Interface mutations in a nanobody modelled against an enamine/imine deaminase

The starting design was a 120-residue nanobody that sat against a helix near the N-terminus of its target, an enamine/imine deaminase from Pseudomonadota, and reached across to a neighbouring loop. All structures and binding effects described here came from computation, not experiment. Residues are numbered sequentially along each chain, not by an antibody scheme.

Target sequence: MAQAQETDLQAREIVSQISAIAEEEGVSFANLVKVMIFVTDLSALGELRSVLADAYGDHRPASSLVEVQKLFHPDLKIEIEVTLALT

Starting nanobody sequence: DVQLVESGGGLVQAGGSLRLSCAASGFTVSSYLMYWGRQAPGKGREWVSGINKNGGYTAYASSVKGRFTISRDNAKNTLYLQMNNLKPEDTALYYCARVDIGIREGRTYWGQGTQVTVSS

Structure prediction before any mutation:
């Protein structure tokens, strides 16, 4: 429960960074093909979907979500990997 | 050089209030995800609250929600934690953090902390 809000904060930051990368490449979230999401706590799923929906607008990329026990750094609660089409 | 200096801790009776400050230097607080955390004796580090870089989203641990408020003053490059209705269980070393998440290696920069002691 408390971790869900921490996960939401991290998700929002990651989405912001991905958006900045897309902008640098001259593309947007419309070019998002695939999303892989790794979380340490599944209790954040509803909030996480809302965070992603706000970022994607009407686009719905292929998405996979996996619960893991730990990520690389103990302060990380979520990791998001994306594939962008660059054309 | 990233530097975070907490202040405003002290001894307070249960039910009281304190406002903690975190003066940042070497970076702009509004450009990063910022946390407050705490560590009580004999316990691990506990996330308390966070604010996103745009300031539009704040979040709280369930143990402090409704009693604590995170905020920042971008002109002073300072993060705040308003703590109301303090309880003995809130006794801890409180520290702020800059959290770098994403493409690079994840990294967290912590201050040295300010002690909050809540007596019953």
């Amino acid at each position: 429960m408390a971790q869900a809000q921490e996960t939401d904060l991290q998700a929002r930051e990651i989405v912001s960074q991905i958006s900045a990368i897309a902008e640098e490449e001259g593309v947007s979230f419309a070019n998002l093909v695939k999303v892989m999401i790794f979380v340490t706590d599944l209790s954040a799923l509803g909030e996480l979907r809302s965070v992603l929906a706000d970022a994607y607008g009407d686009h719905r990329p292929a998405s996979s979500l996996v619960e893991v026990q730990k990520l690389f750094h103990p302060d990380l609660k979520i990791e998001i990997e994306v594939t962008l089409a660059l054309t | 050089d990233v530097q975070l200096v907490e202040s405003g801790g002290g001894l307070v009776q249960a039910g009281g209030s304190l406002r903690l400050s975190c003066a940042a230097s070497g970076f702009t607080v509004s450009s990063y995800l910022m946390y407050w955390g705490r560590q009580a004796p004999g316990k691990g580090r506990e996330w308390v609250s966070g604010i996103n870089k745009n300031g539009g989203y704040t979040a709280y641990a369930s143990s402090v929600k409704g009693r604590f408020t995170i905020s920042r003053d971008n002109a002073k490059n300072t993060l705040y934690l308003q703590m109301n209705n303090l309880k003995p269980e809130d006794t801890a070393l409180y520290y702020c953090a800059r959290v770098d998440i994403g493409i690079r290696e994840g990294r967290t920069y912590w201050g040295q902390g300010t002690q909050v002691t809540v007596s019953s």

In the binder's CDR1, Leu33 lay against target Leu9, while Tyr35 met target Glu6 and hydrogen-bonded to Gln10. In CDR2, Lys53 formed a salt bridge with target Glu13, Tyr57 covered target Asp8, Leu9 and Arg12, and Ala59 touched target Gln5 and Leu9. In CDR3, Ile101 nestled among target Gln10, Glu13, Ile14 and Leu76, and Thr108 hydrogen-bonded to target Asp75. Framework residues Trp47 and Tyr60 met the start of the helix, and Trp110 met the loop.

The first candidate changed Tyr35 to Lys and Tyr57 to Ala, and it scored below the starting design. The tyrosines had supplied broad rings and hydrogen bonds to target Gln10 and Asp8, respectively. A flexible cation and a methyl group plausibly replaced them poorly, although the candidate could not be placed reliably on the target.

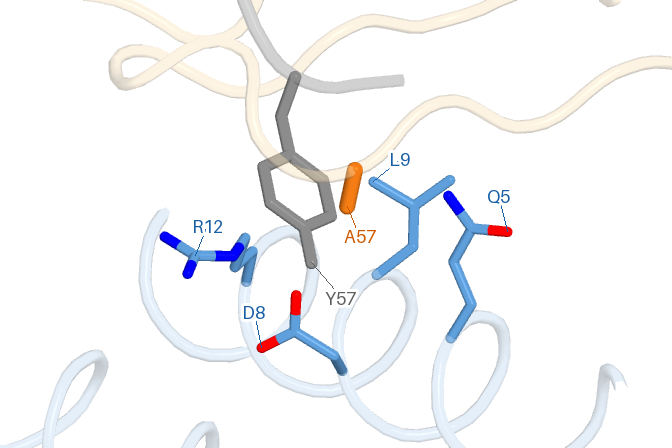
Tyr57 to Ala near target Asp8, Leu9 and Arg12, with the old side chain in gray, the new one in orange and target residues in blue. The close-ups each come from a single predicted structure, whose polar contacts are dashed; the discussion ignores those that don't recur across predictions.

Mutating Tyr35 to Asp and Thr108 to Arg was computed to be strongly unfavorable. No dependable pose emerged to show whether the arginine could pair with target Asp75, the threonine's former partner. In the original arrangement, Asp35 would have put a negative charge near target Glu6, a possible source of repulsion.

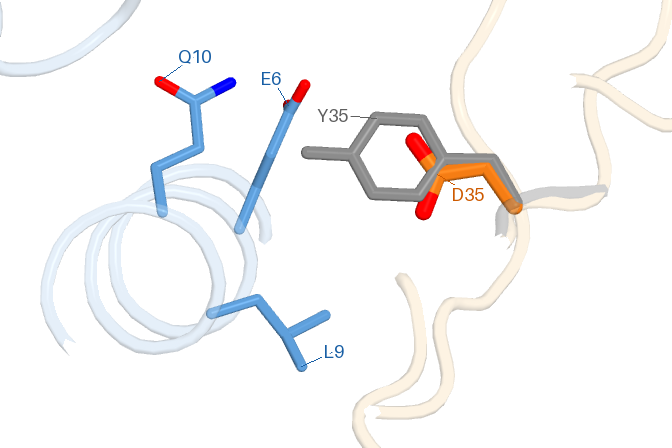
Tyr35 to Asp, laid onto the earlier design's pose, with target Glu6, Leu9 and Gln10.

With Lys53 to Arg and Thr108 to Glu, the nanobody was predicted to bind far worse. Arginine preserved the charge that had paired with target Glu13, whereas glutamate placed an acid where threonine had bonded to target Asp75. Repulsion there was a reasonable suspicion, but the binding geometry was too uncertain to check.

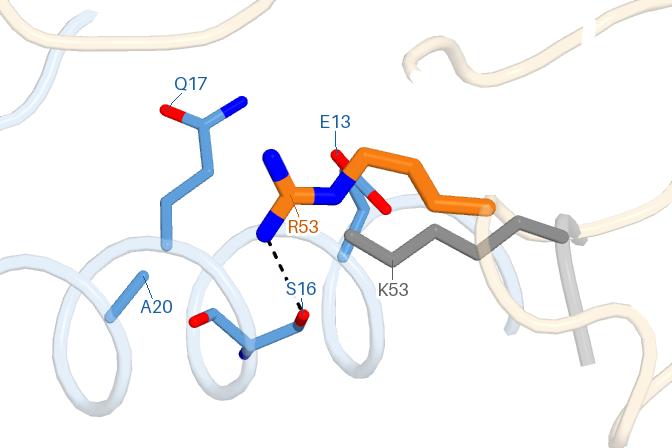
Lys53 to Arg beside target Glu13, Ser16, Gln17 and Ala20.

A candidate carrying Gly50 to Ala and Asn52 to Gln scored far below the starting design. Both original CDR2 residues had only grazed target Leu9, and the larger replacements yielded no trustworthy pose. The contacts did not explain so large a loss.

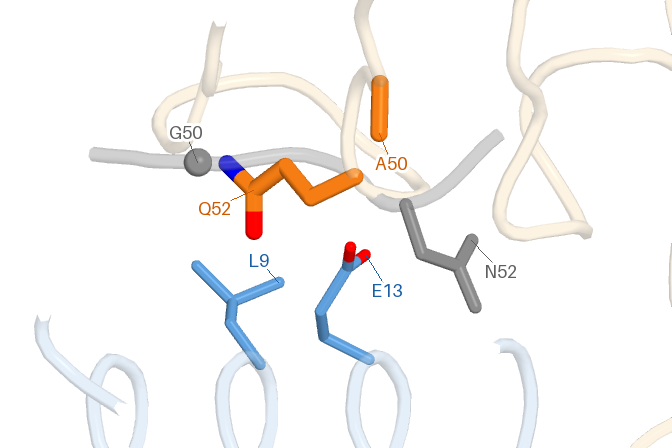
Asn52 to Gln and Gly50 to Ala near target Leu9 and Glu13.

Changing Asn52 to Leu and Thr108 to Val was predicted to stabilize the complex, and this candidate became the working design. Leu52 settled against target Leu9, Arg12 and Glu13, where asparagine had hardly made contact. Val108 gave up the hydrogen bond but rested on target His73 and Asp75, and binder Trp110 now bonded to that aspartate. Even charged residues offer carbon-rich stems, so added nonpolar packing at either site could have helped.

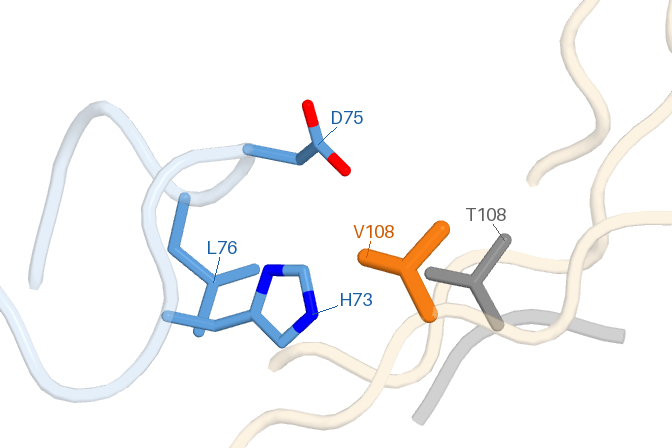
Thr108 to Val beside target His73, Asp75 and Leu76.

Tyr35 to Asn with Val108 to Gln made binding less likely, by the model, than for the working design. The short Asn35 lost the hydrogen bond to target Gln10 and scarcely reached Glu6 or Leu9. Gln108 still touched target Asp75 but not His73, and the hydrogen bond from binder Trp110 disappeared. Both sites appeared to fit more loosely.

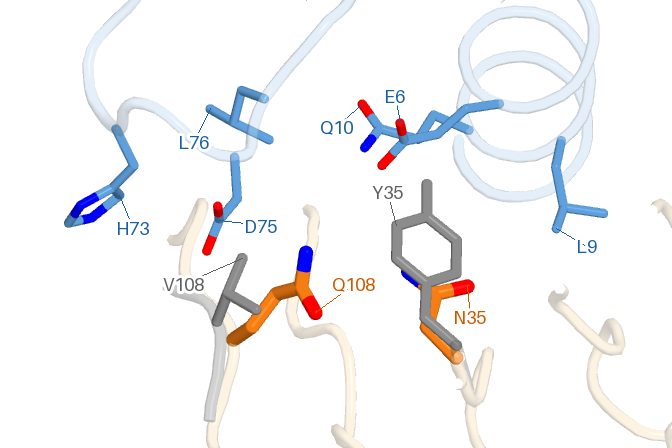
Val108 to Gln and Tyr35 to Asn with target Glu6, Gln10, His73 and Asp75.

In CDR3, Glu105 to Ser and Gly106 to Tyr together scored above the working design and were carried forward. Position 105 remained at the fringe of target Phe72. Tyr106, however, spread its ring over target Phe72, His73, Asp75 and Leu76, a patch that glycine had left largely uncovered. This new packing was the likelier cause, although removing a negative charge near an acidic target may also have contributed.

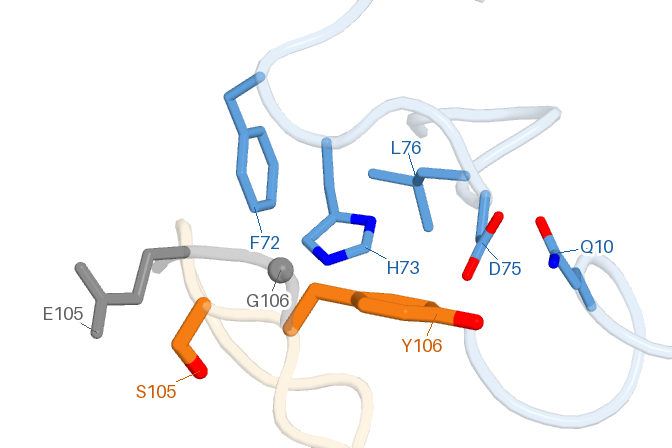
Gly106 to Tyr and Glu105 to Ser beside target Phe72, His73, Asp75 and Leu76.

The combination of Leu33 to Met, Leu52 to Ile and Ser105 to Arg was computed to be unfavorable. Met33 retained the contacts with target Leu9 and Glu13, and Arg105 only brushed target Gln17 and Phe72. Ile52 kept target Leu9 but lost Arg12 and Glu13, suggesting that branching nearer the backbone suited the site less well. A new salt bridge from binder Arg104 to target Glu79 did not compensate.

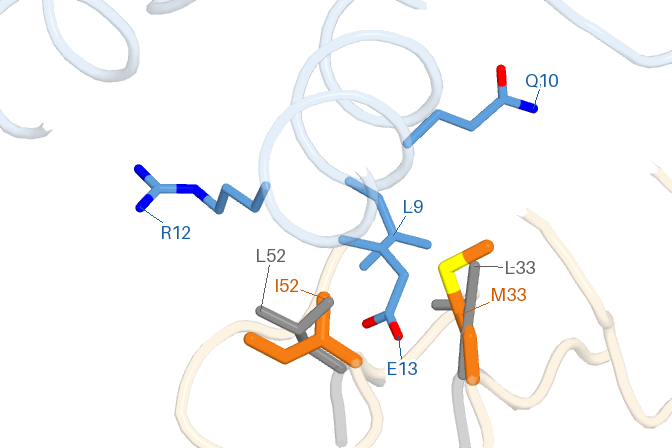
Leu52 to Ile and Leu33 to Met near target Leu9, Gln10, Arg12 and Glu13.

When Leu52 to Ile was combined with Lys53 to Arg and Arg104 to Gly, the candidate scored far below the working design. The contacts explained little: Ile52 kept all of leucine's partners this time, and Arg53 held the salt bridge to target Glu13 while also reaching Gln17. Arg104 had made only marginal contact, but its neighbour Ile103 came away from target Ile21, so glycine may have loosened CDR3.

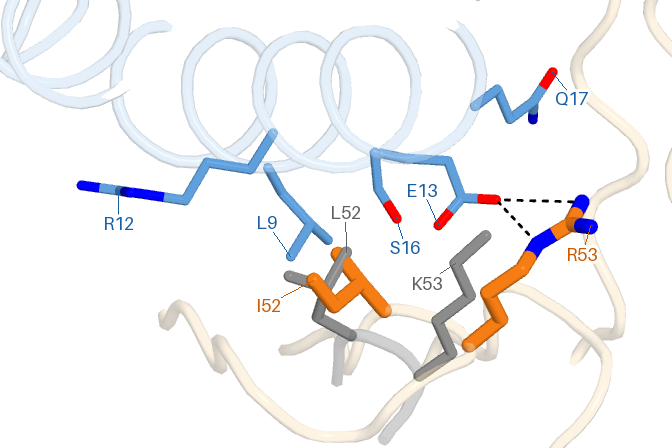
Lys53 to Arg and Leu52 to Ile with target Leu9, Arg12, Glu13 and Gln17.

Tyr57 to Ser and Ile101 to Tyr were together predicted to destabilize the complex greatly. Ser57 lost the ring's packing against target Leu9 and Arg12. Tyr101 preserved the isoleucine's contacts and added a hydrogen bond to target Gln10, but binder Tyr35 and Trp47 withdrew from target Leu9 and Gln5, respectively. Lost coverage at 57, excess bulk at 101 or both could have been responsible.

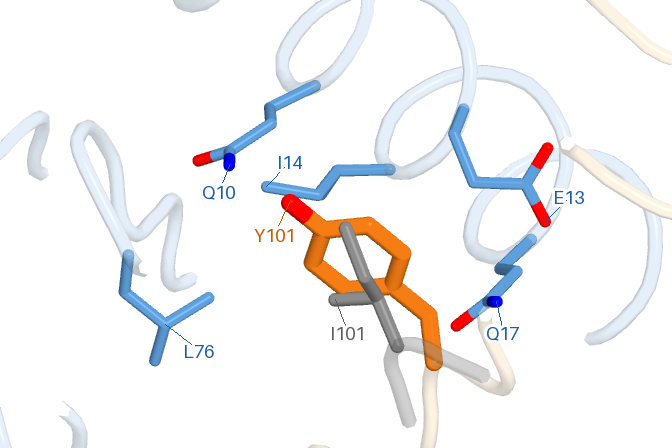
Ile101 to Tyr among target Gln10, Glu13, Ile14, Gln17 and Leu76.

A candidate with Arg104 to Asn and Ser105 to Arg was predicted to bind worse. Both positions only skimmed target Phe72 before and after, and a faint contact from position 104 moved from target Glu81 to Glu79. The contacts gave no clear cause, though the positive charge may have been better placed at 104, near those acids.

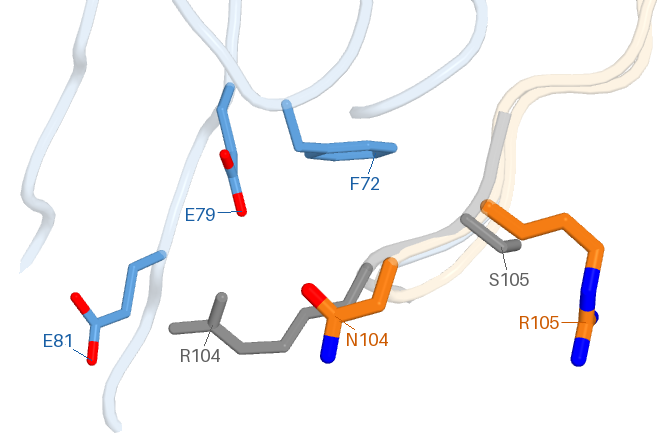
Arg104 to Asn and Ser105 to Arg near target Phe72, Glu79 and Glu81.

By the model, Leu52 to Phe, Lys53 to Tyr and Ala59 to Glu left the nanobody less likely to bind. Phe52 lost contact with target Leu9, and Tyr53 traded the salt bridge for hydrogen bonds to target Glu13 and Ser16. Glu59 kept alanine's contacts but brought a like charge close to target Asp8. The charge changes both seemed ill suited to this acidic helix, and binder Tyr35 also lost its bond to target Gln10.

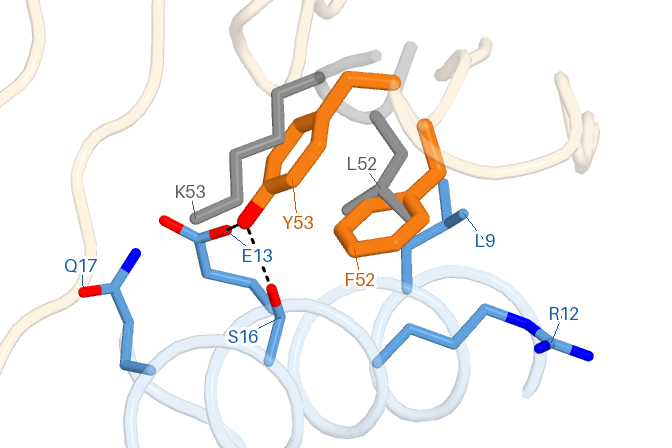
Lys53 to Tyr and Leu52 to Phe beside target Leu9, Arg12, Glu13 and Ser16.

Pairing Tyr57 to His with Ser105 to Trp gave a candidate that scored below the working design. His57 hydrogen-bonded to target Asp8 and stayed against Arg12, but no longer covered Leu9. Despite its size, Trp105 made only glancing contact with target Gln17 and Phe72. Binder Leu33 and Tyr35 also lost packing on the helix, which may have outweighed gains elsewhere.

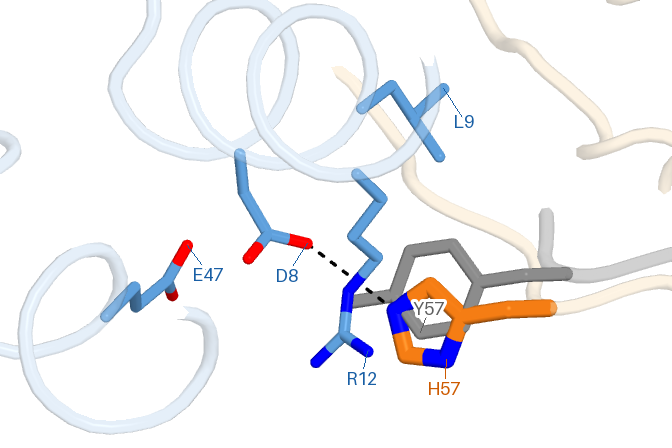
Tyr57 to His with target Asp8, Leu9, Arg12 and Glu47.

Mutating Ile101 to Asn and Gly102 to Gln was computed to be highly unfavorable. Asn101 kept the backbone hydrogen bond to target Gln17 but none of the packing against Gln10, Glu13, Ile14 and Leu76. Gln102, like glycine, hardly engaged target Gln17, and binder Lys53 lost its salt bridge. A polar amide was probably a poor substitute for isoleucine in the partly hydrophobic site between helix and loop.

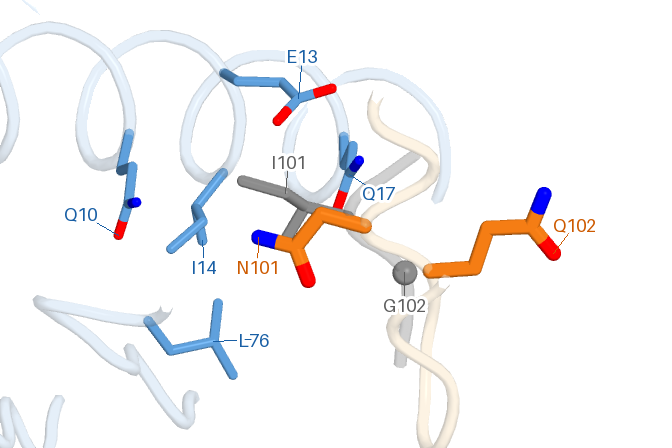
Ile101 to Asn and Gly102 to Gln near target Gln10, Glu13, Ile14, Gln17 and Leu76.

With Lys53 to Arg, Thr58 to Pro and Tyr106 to Phe, the candidate was predicted to bind better and became the working design. Arg53 maintained the salt bridge to target Glu13, Pro58 stayed as peripheral to target Gln5 as threonine had been, and Phe106 covered the same loop residues without a hydroxyl. Elsewhere, binder Arg45 gained a salt bridge to target Asp75 and binder Tyr57 a hydrogen bond to target Arg12, while some contacts with target Leu9 and Gln17 lapsed. Proline may have stiffened CDR2, but no single mutation could be credited.

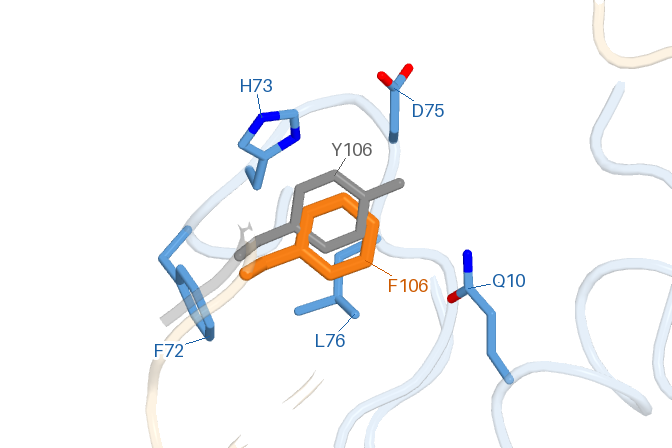
Tyr106 to Phe beside target Phe72, His73, Asp75 and Leu76.

Leu52 to Ile with Phe106 to Tyr scored below this new working design. Ile52 held target Leu9 and Arg12 but not Glu13, and binder Tyr57 lost its hydrogen bond to target Arg12. Tyr106 had the same partners as phenylalanine, so any cost of the hydroxyl could not be separated from the altered shape at 52.

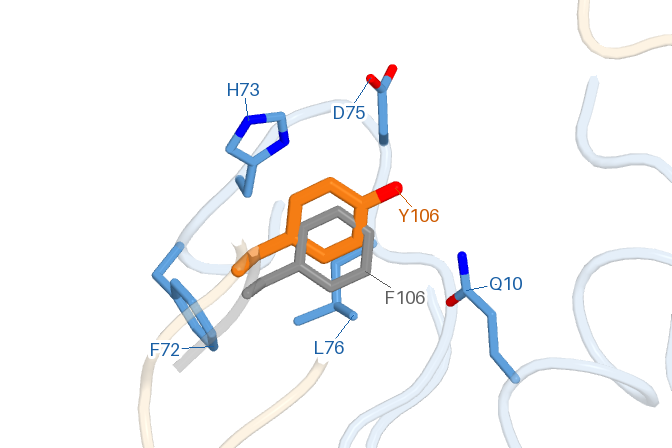
Phe106 to Tyr beside target Phe72, His73, Asp75 and Leu76.

Changing Ser105 to Val and Phe106 to Leu was predicted to destabilize the complex. Val105 remained marginal to target Phe72, and Leu106 reached the same loop residues as phenylalanine, so the contacts alone did not account for the result. A flat ring may have matched target Phe72 and His73 more closely than a branched aliphatic chain.

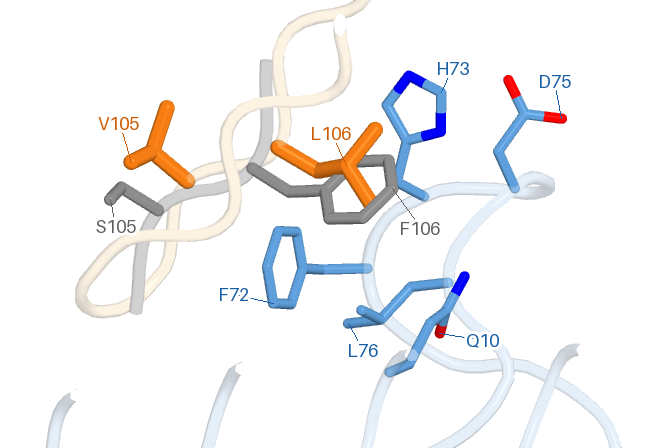
Phe106 to Leu and Ser105 to Val near target Phe72, His73, Asp75 and Leu76.

A candidate with Gly50 to Phe and Ala59 to Tyr was far less likely to bind, by the model. Phe50 reached target Leu9 and Arg12, where glycine had had almost no contact, and Tyr59 left target Gln5 and Leu9 for Arg12. The nanobody shifted, breaking the links from its Tyr35 to target Gln10 and from its Arg45 to target Asp75. The two rings apparently needed more room than the earlier pose allowed.

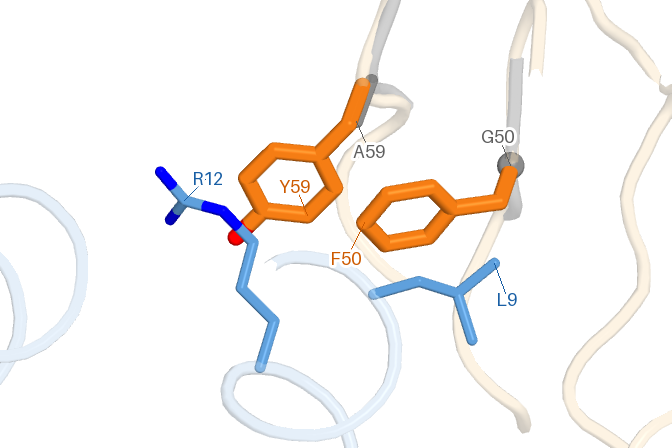
Ala59 to Tyr and Gly50 to Phe near target Leu9 and Arg12, with the old binder laid onto the new pose.

The best design overall carried Asn52 to Leu, Lys53 to Arg, Thr58 to Pro, Glu105 to Ser, Gly106 to Phe and Thr108 to Val. It scored far above the starting design, and its interface was predicted with moderate confidence.

Final nanobody sequence: DVQLVESGGGLVQAGGSLRLSCAASGFTVSSYLMYWGRQAPGKGREWVSGILRNGGYPAYASSVKGRFTISRDNAKNTLYLQMNNLKPEDTALYYCARVDIGIRSFRVYWGQGTQVTVSS

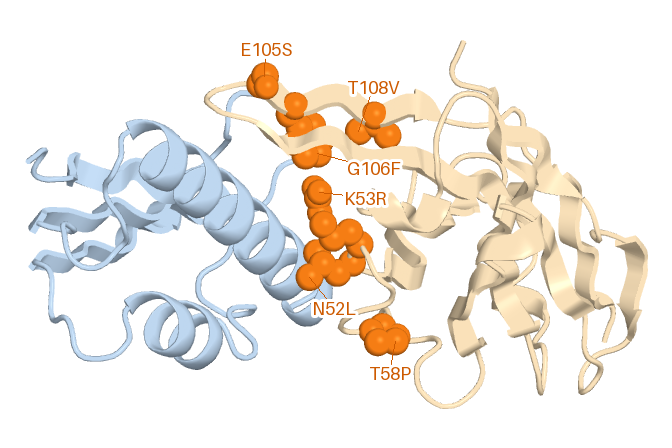
The whole final complex, with the target in pale blue, the binder in pale orange and side chains that differ from the start as orange spheres.

Because mutations always came in groups, the preferences at individual positions remained inferences. Along the target helix, the predictions favored leucine at binder position 52 over target Leu9, Arg12 and Glu13, a positive charge at 53 facing target Glu13, and isoleucine at 101 against target Ile14. They also favored tyrosines at 35 and 57, which combined packing with hydrogen bonds, while binder Leu33, Trp47 and Tyr60 provided further support. On the target loop from Phe72 to Leu76, they favored an aromatic ring at binder position 106, with phenylalanine in the best design. A small, uncharged residue suited 108, although Val108 was not among the main final contacts. Binder Arg45 complemented target Asp75, and binder Arg104 paired with target Glu79 and Glu81.

The predictions disfavored candidates with bulky rings at binder positions 50 and 59, acids at 35, 59 or 108 near the target's own carboxylates, or replacements for Ile101 or Arg104. Enlarging Ser105 brought no evident benefit. Overall, they favored well-fitted nonpolar side chains on both helix and loop, flanked by positive charges facing the target's acids.